# A nanobody against a Saccharothrix helix-turn-helix protein

The target, a helix-turn-helix domain-containing protein from Saccharothrix (possibly just one domain of it): MYHANDNRSPLWAYIEENLAELGLVPAQLADALGIHRSRFTDWKRGKSMSVETARAMAKFLGKPILDILVVSGVLTAEEANPSGTPRALYEYSDSALVFEVNRRLHARRQAGAGEPPSDGEPEVTR

The starting nanobody: DVQLQASGGGSVQAGGSLRLSCVASQNIPDDYIMGWYRQVPGSQRERVALIWGGNTRYAGSVEGRFTISRDNAKNSIYLQMNNLKPEDSAVYYCRALYYGSYWGQGTQVTVSS

The two are predicted to dock like this:
């Protein structure tokens, strides 16, 4: 329900609000991400972004990557905030971690979401 | 987590200078934003200066008087404050944007007229 009433895509509203908090403008985000400003048109229209772009954005804005993955539609809010008390990462085996990542990617393929968009690729050609 | 320790505050007469320091508990590559904010009681924190990847950005009220700098070898940023005015009196906080947002404990700056 984050952005339903202000006519901007939820992603673009999130980006603008965080840049305003920093006193920065979108051109500085584009430079930091190494992208052309035309990607902003895609995000204003509600198109998603790649995980690599979300990581770079999280770095620049100083926000948790999971917040960006949710607002961009890569993850649901439930996926980004699982219930239960997390263990320390060293308590999980490498194979358990890889299995969980693969299970989530399979669920995305079954839902028809396909691969996340990469920077500069049109999302309409999936 | 990143721990940030700010220091260098104090009292000075208007027109004076102070230099604030902030040391991070770990290396933060210079393309991550670090900066200084300030807050007077009853007001929101105000961005004073940011530094990242060779870039700087200043609040208009301090531009030309304050200079932010970074020394990666010491995991530190600095704020050189010249020509201080009474309206610069505030608690100054350093901030790092490194896989999240981290704040140091404040250091008080008091400028008397």
């Amino acid at each position: 329900m984050y952005h339903a009433n202000d006519n901007r895509s939820p992603l673009w509203a999130y980006i603008e609000e965080n840049l305003a908090e920093l006193g920065l403008v979108p051109a500085q985000l584009a430079d930091a991400l190494g992208i052309h400003r035309s990607r902003f048109t895609d995000w204003k229209r509600g198109k998603s972004m790649s995980v690599e772009t979300a990581r770079a954005m999280a770095k620049f804005l100083g926000k948790p990557i999971l917040d960006i993955l949710v607002v961009s539609g890569v993850l649901t809010a439930e996926e980004a905030n699982p219930s239960g008390t997390p263990r320390a990462l060293y308590e999980y085996s490498d194979s358990a971690l890889v299995f969980e990542v693969n299970r989530r990617l399979h669920a995305r393929r079954q839902a028809g979401a396909g691969e996340p968009p990469s920077d500069g690729e049109p999302e309409v050609t999936r | 987590d990143v721990q940030l320790q700010a220091s260098g505050g104090g009292s000075v007469q208007a027109g004076g200078s102070l230099r604030l320091s902030c040391v991070a508990s770990q290396n933060i590559p210079d393309d991550y934003i670090m900066g200084w904010y300030r807050q007077v009681p009853g007001s929101q924190r105000e961005r004073v200066a940011l530094i990242w990847g060779g870039n700087t950005r200043y609040a208009g009220s301090v531009e030309g008087r304050f200079t932010i700098s970074r020394d990666n070898a010491k995991n530190s940023i600095y704020l050189q404050m010249n020509n201080l005015k009474p309206e610069d009196s505030a608690v100054y906080y350093c901030r790092a944007l490194y896989y999240g947002s981290y704040w140091g404990q404040g250091t008080q700056v008091t400028v008397s007229s």

The site comprised two helical stretches of the target, around Leu22 and Phe60, and their adjoining loops. Initially, nanobody Ile33, Leu50, Trp52 and Leu97 packed against a patch including target Leu22, Leu24 and Phe60. Nanobody Asp31 and Arg95 formed salt bridges with target Lys59 and Glu21, respectively.

All structures and outcomes here were computed, and none was tested experimentally. Numbering is sequential along each chain, with no antibody scheme. Each round edited the baseline, the best nanobody so far, and only improvements were carried forward.

## CDR3 and the CDR2 edge

Relative to the starting design, Leu97Met and Gly100Tyr in CDR3 made a poorer predicted binder. Leu97 had packed against target Leu22 and Gly62, which Gly100 only grazed. The variant could not be placed reliably, so neither the more flexible methionine nor the bulky tyrosine could be singled out.

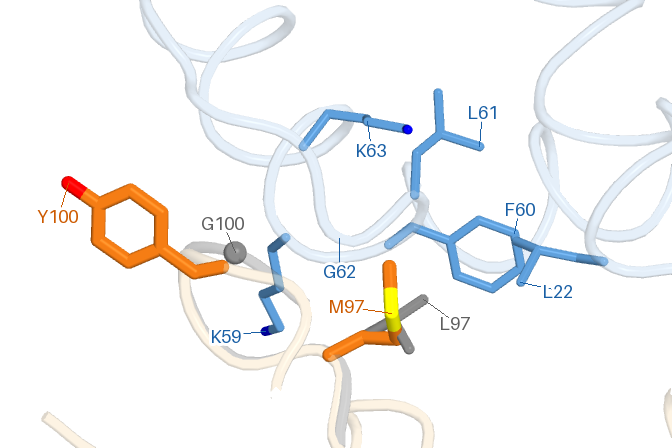
Leu97Met and Gly100Tyr on the earlier pose near target Leu22 and Lys59 to Lys63, with old side chains gray, new ones orange and target residues blue. Throughout, dashed lines are the polar contacts of just the one model drawn; the text goes by what most predictions agree on, which may be fewer bonds.

With Arg57Lys in CDR2, the nanobody was predicted to bind more strongly, and this became the baseline. Lysine kept the hydrogen bond to the target Gly23 backbone. The pose shifted: nanobody residues 50 and 57 lost their packing on target Leu24, while framework Arg47 reached the target Glu21 backbone and Leu22. That reseating may explain the gain.

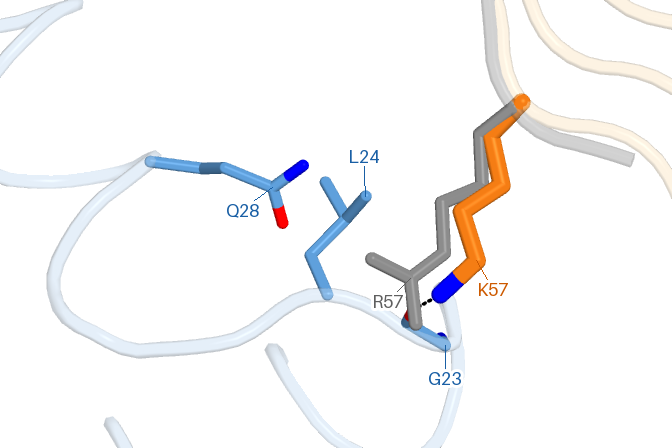
Arg57Lys beside target Gly23, Leu24 and Gln28.

With Tyr32Val in CDR1 and Asn55Tyr and Lys57Asp in CDR2, the predicted hold loosened. Val32 only brushed target Lys59, where tyrosine had packed, and position 55 still made no lasting contact. Asp57, unable to donate a side-chain hydrogen bond, left target Gly23 for Leu24 and Gln28. The pose shifted again, and Arg47 lost its recent contacts, possibly at a cost.

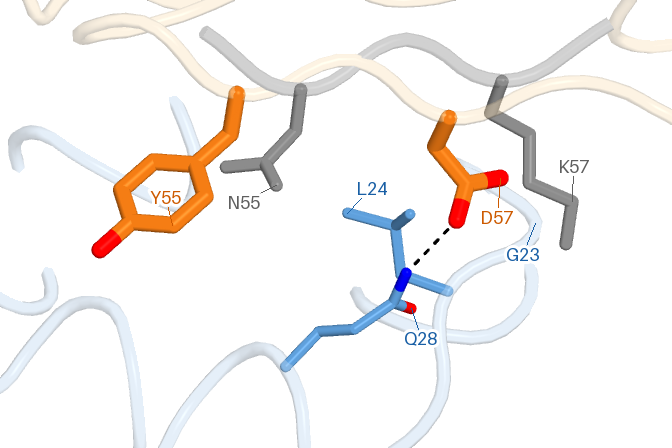
Lys57Asp and Asn55Tyr near target Gly23, Leu24 and Gln28.

Against the baseline, Tyr32Asn, Lys57Arg and the CDR3 edit Tyr98Glu made a far poorer predicted binder. No dependable pose emerged. The edits removed the ring lying against target Lys59, undid the earlier lysine gain and put a charge at a position without steady target contact.

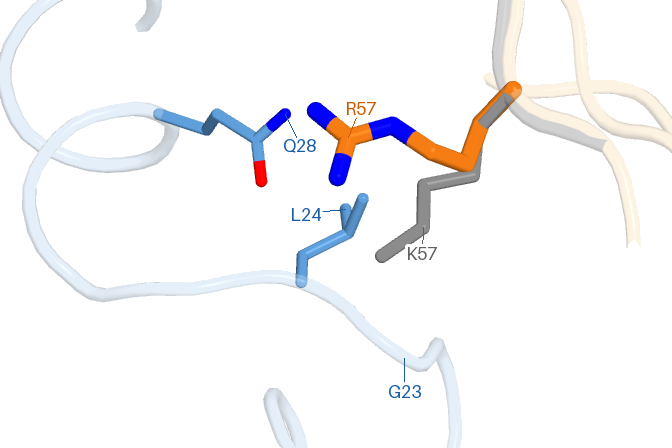
Lys57Arg on the earlier pose, beside target Gly23, Leu24 and Gln28.

## The loops facing target Lys59 and Gly62

Edited by Tyr99Gly and Gly100Asn in CDR3, the nanobody was expected to bind more strongly, giving a new baseline. Position 99 gave up its packing on target Lys59, and both new residues merely skimmed target Gly62, Lys63 and Pro64. These contacts did not explain the gain, though moving the glycine may have changed the loop's preferred shape.

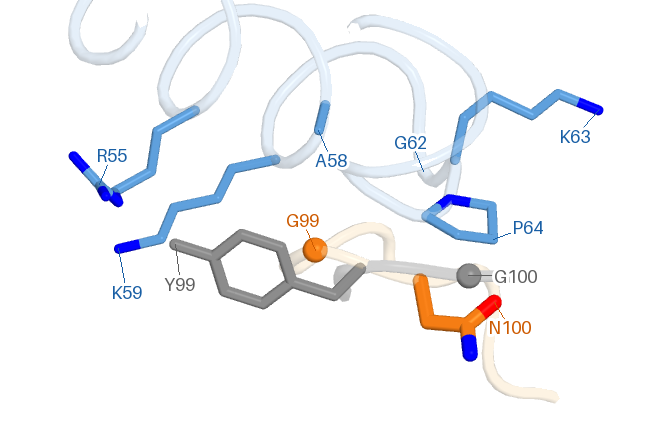
Tyr99Gly and Gly100Asn near target Lys59 and Gly62 to Pro64.

With Tyr32Ala, Lys57Arg and Asn100Gly, the modelled hold loosened sharply, leaving no trustworthy pose. Alanine removed the ring from target Lys59, and arginine again replaced the lysine at target Gly23. Consecutive glycines at 99 and 100 may also have left CDR3 too flexible.

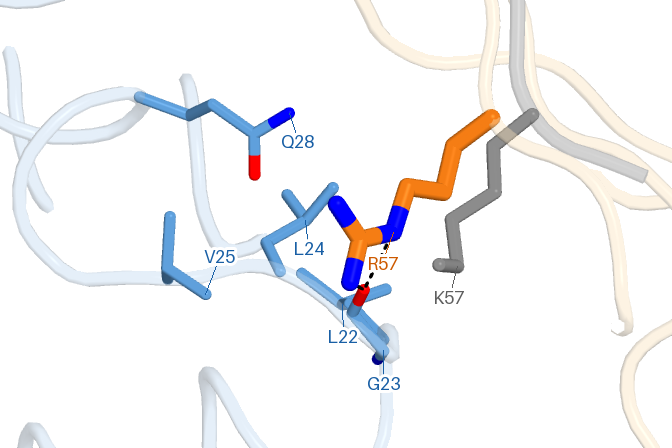
Lys57Arg beside target Leu22 to Val25 and Gln28.

Asp31Gln and Tyr32Ser in CDR1, together with Asn100Arg, made a better predicted binder, which became the baseline. Asp31 had by then lost steady contact, and Gln31 only grazed target Phe60. Ser32 and Arg100 stayed marginal, near target Lys59 and Gly62, respectively. The contacts left the gain unexplained, but the ring at 32 was evidently dispensable here.

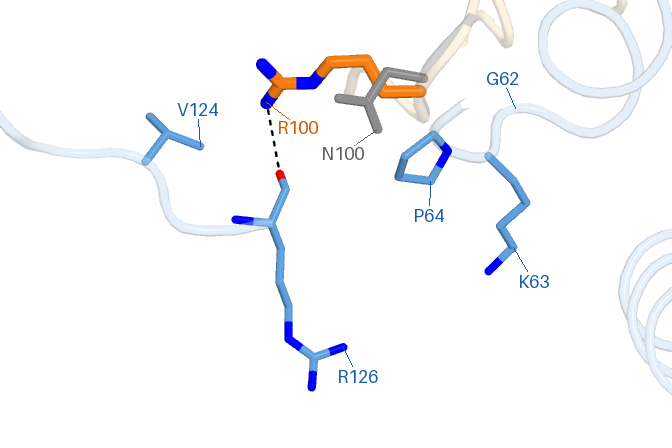
Asn100Arg near target Gly62, Lys63, Pro64, Val124 and Arg126.

Given Lys57Arg, Tyr98His and Arg100Thr, the nanobody was predicted to bind far less strongly. Its placement was uncertain. Tyr98 had come to pack against target Lys59, which a smaller, more polar histidine might cover less well, while Arg100 had little contact to lose. Arginine had again replaced Lys57 at target Gly23, so the cause stayed ambiguous.

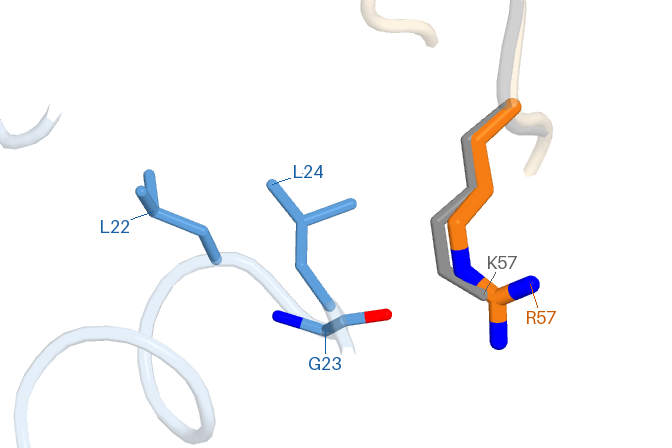
Lys57Arg on the earlier pose, beside target Leu22, Gly23 and Leu24.

## Around target Leu22 and Phe60

With Ile33Leu in CDR1, Leu50Glu in CDR2 and Arg100Phe, the predicted hold weakened greatly, and no pose was convincing. Ile33 had packed against target Phe60, and Leu50 against target Leu22. A carboxylate on that hydrophobic patch would be costly to desolvate, making Glu50 a plausible but unproven culprit.

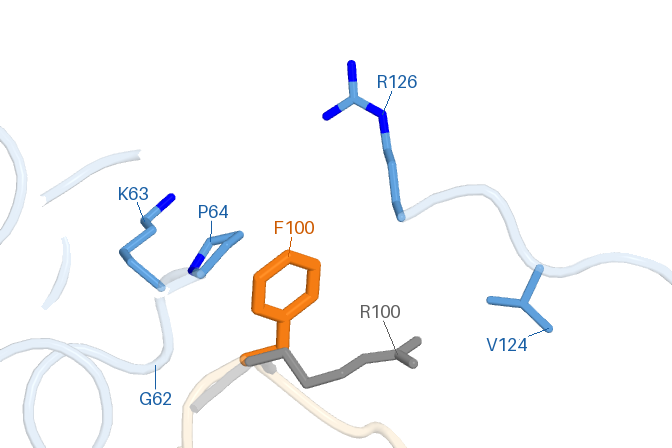
Arg100Phe on the earlier pose, near target Gly62 to Pro64, Val124 and Arg126.

Relative to the baseline, Gln31Asp made a roughly equivalent predicted binder and was not kept. Either side chain only brushed target Phe60, so charge at this CDR1 position seemed to matter little here.

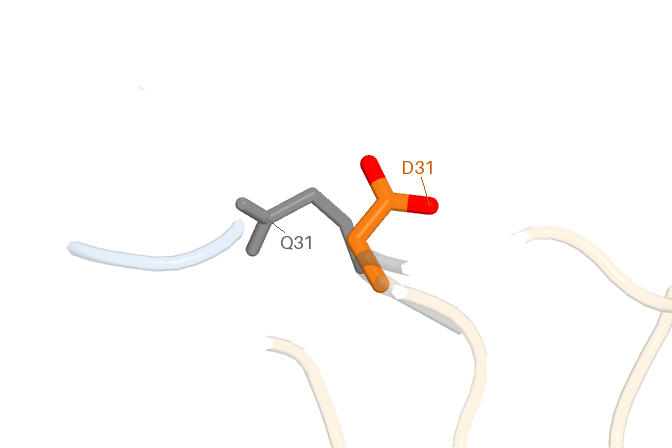
Gln31Asp, with no target residue close enough to be drawn.

Edited by Ser32Thr, Leu50Phe and Gly99Pro, the nanobody was expected to bind much less strongly. It had no reliable pose. Ser32 and Gly99 had made only glancing contacts around target Lys59. Phenylalanine may have crowded target Leu22, or proline may have forced CDR3 into an unsuitable shape.

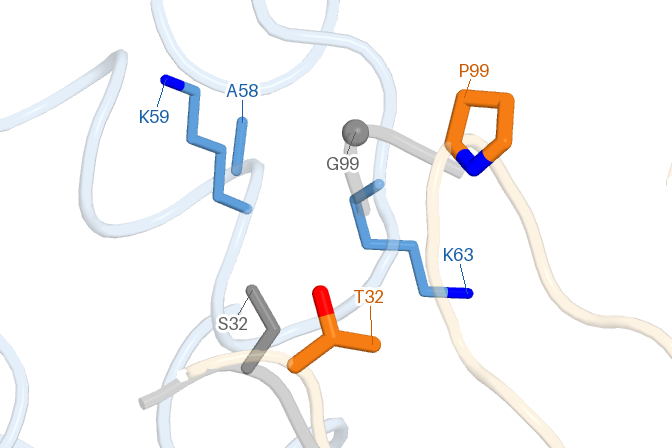
Gly99Pro and Ser32Thr near target Ala58, Lys59 and Lys63.

With Lys57Glu and the CDR3 edits Tyr98Leu and Ser101Gly, the computed hold loosened drastically, and the pose became uncertain. Glutamate could not replace lysine as a donor to target Gly23, and leucine removed the ring from target Lys59. Ser101 had bonded backbone to backbone with target Gly62, which glycine could also do, though perhaps less steadily.

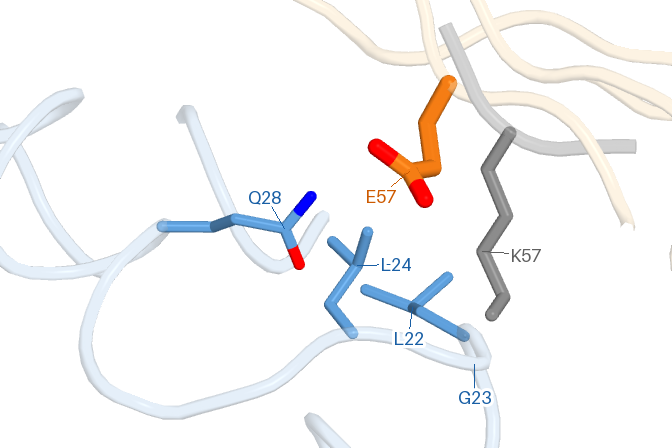
Lys57Glu beside target Leu22, Gly23, Leu24 and Gln28.

Leu50Ala and Gly99Asn made a far poorer predicted binder than the baseline, with no credible pose. Alanine was probably too short to cover target Leu22 as leucine had. However, asparagine also added a polar side chain where glycine had skimmed target Ala58 and Lys59.

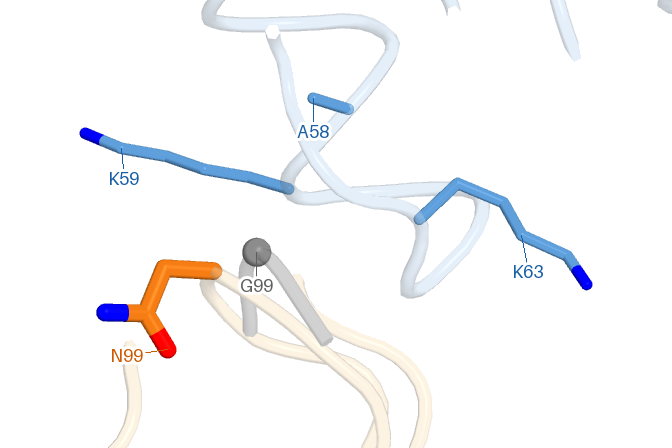
Gly99Asn on the earlier pose, near target Ala58, Lys59 and Lys63.

Carrying Ile33Met and the CDR3 edits Arg95Glu and Leu97Val, the nanobody was predicted to bind far more weakly. It could not be positioned with confidence. Glu95 replaced the salt-bridge partner of target Glu21 with a like charge. The other edits reshaped side chains that had packed against target Phe60, Leu22, Leu61 and Gly62, so all three were suspect.

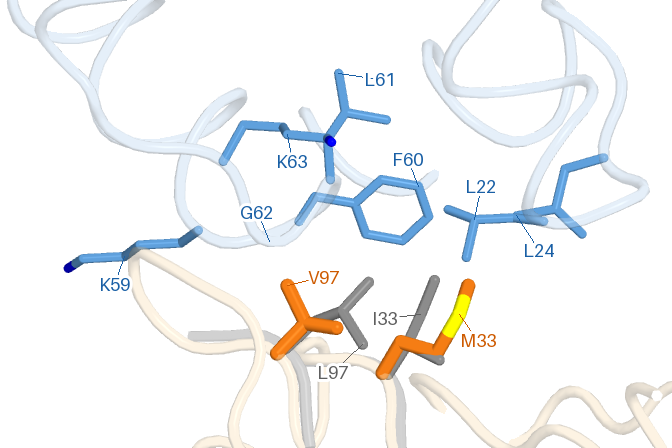
Leu97Val and Ile33Met on the earlier pose, near target Leu22, Leu24 and Lys59 to Lys63.

With Leu97Ser and Ser101Thr, the predicted hold loosened greatly. Ser97 only grazed target Lys59 to Gly62, and both it and nanobody Leu50 lost target Leu22, although nanobody Ile33 now reached it. Thr101 kept the backbone bond to target Gly62 and added another hydrogen bond there. Lost hydrophobic packing was therefore the likelier cause.

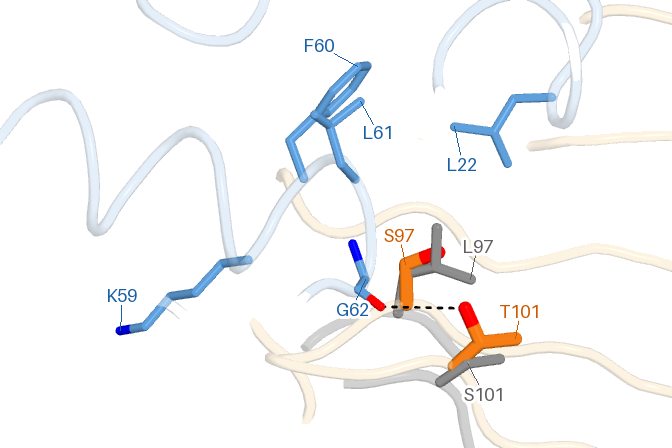
Leu97Ser and Ser101Thr near target Leu22 and Lys59 to Gly62.

Relative to the baseline, Ile33Trp alone made a far poorer predicted binder, without a dependable pose. Isoleucine had packed against target Phe60, and the much larger indole probably did not fit that space.

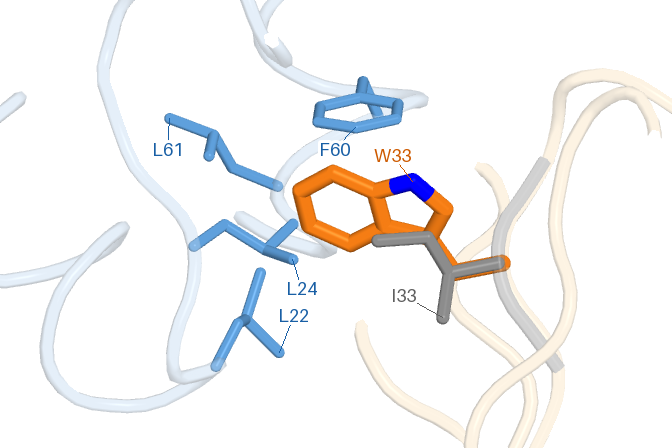
Ile33Trp on the earlier pose, near target Leu22, Leu24, Phe60 and Leu61.

## CDR1 and CDR3 along the target Lys59 helix

With Gln31Asp, Gly99Tyr and Arg100Asn, the nanobody was predicted to bind more strongly, and the edits were kept. Tyr99 packed against target Arg55, Ala58 and Lys59, a surface glycine could not cover. Asp31 formed a salt bridge with target Lys59, against which nanobody Pro29 now packed, while Asn100 remained peripheral. Gln31Asp alone had been neutral and tyrosine had earlier been shed in an improving round, so their value probably depended on their neighbors.

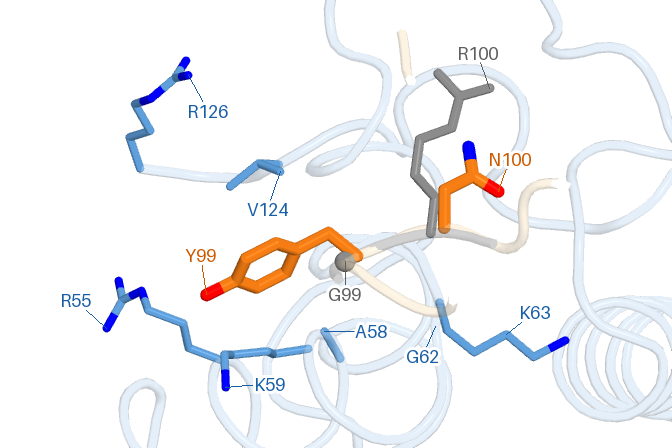
Gly99Tyr and Arg100Asn near target Arg55, Ala58, Lys59, Gly62 and Lys63.

## What this target wants

That last variant was the best overall: DVQLQASGGGSVQAGGSLRLSCVASQNIPDDSIMGWYRQVPGSQRERVALIWGGNTKYAGSVEGRFTISRDNAKNSIYLQMNNLKPEDSAVYYCRALYYNSYWGQGTQVTVSS

It differed from the start only by Tyr32Ser, Arg57Lys and Gly100Asn, yet was predicted to bind far better, with a confidently modelled interface.

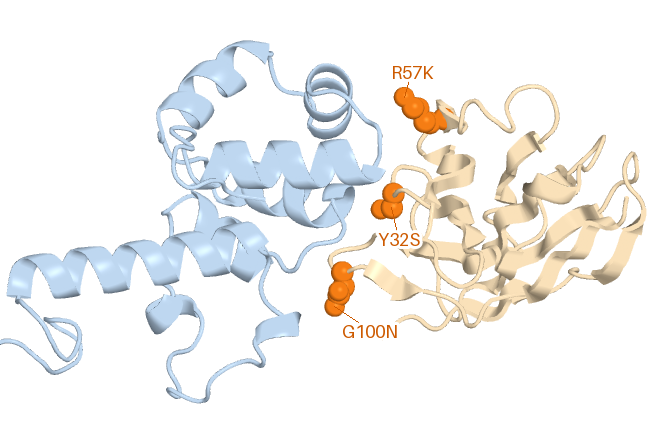
The final complex, target pale blue and nanobody pale orange, with side chains that differ from the start as orange spheres.

The predictions favored medium-sized aliphatic side chains at the center: nanobody Ile33 against target Phe60, and Leu50 and Leu97 against target Leu22. Beside them, nanobody Trp52 covered target Leu24 and Phe60.

Around that core, they favored polar anchors: nanobody Arg95 paired with target Glu21, Arg47 and Lys57 bonded to the target backbone from Glu21 to Gly23, and the Ser101 backbone met target Gly62. Target Lys59 was best accommodated by nanobody Pro29, Tyr98 and Tyr99 packing against it and Asp31 answering its charge, alongside a small serine at 32 and a peripheral asparagine at 100.

The predictions argued against resizing nanobody residues 33, 50 and 97 or making them polar, and against acids at 57 or 95. Among these warnings, only Ile33Trp was tested alone; the rest came from combined edits and remain inferences.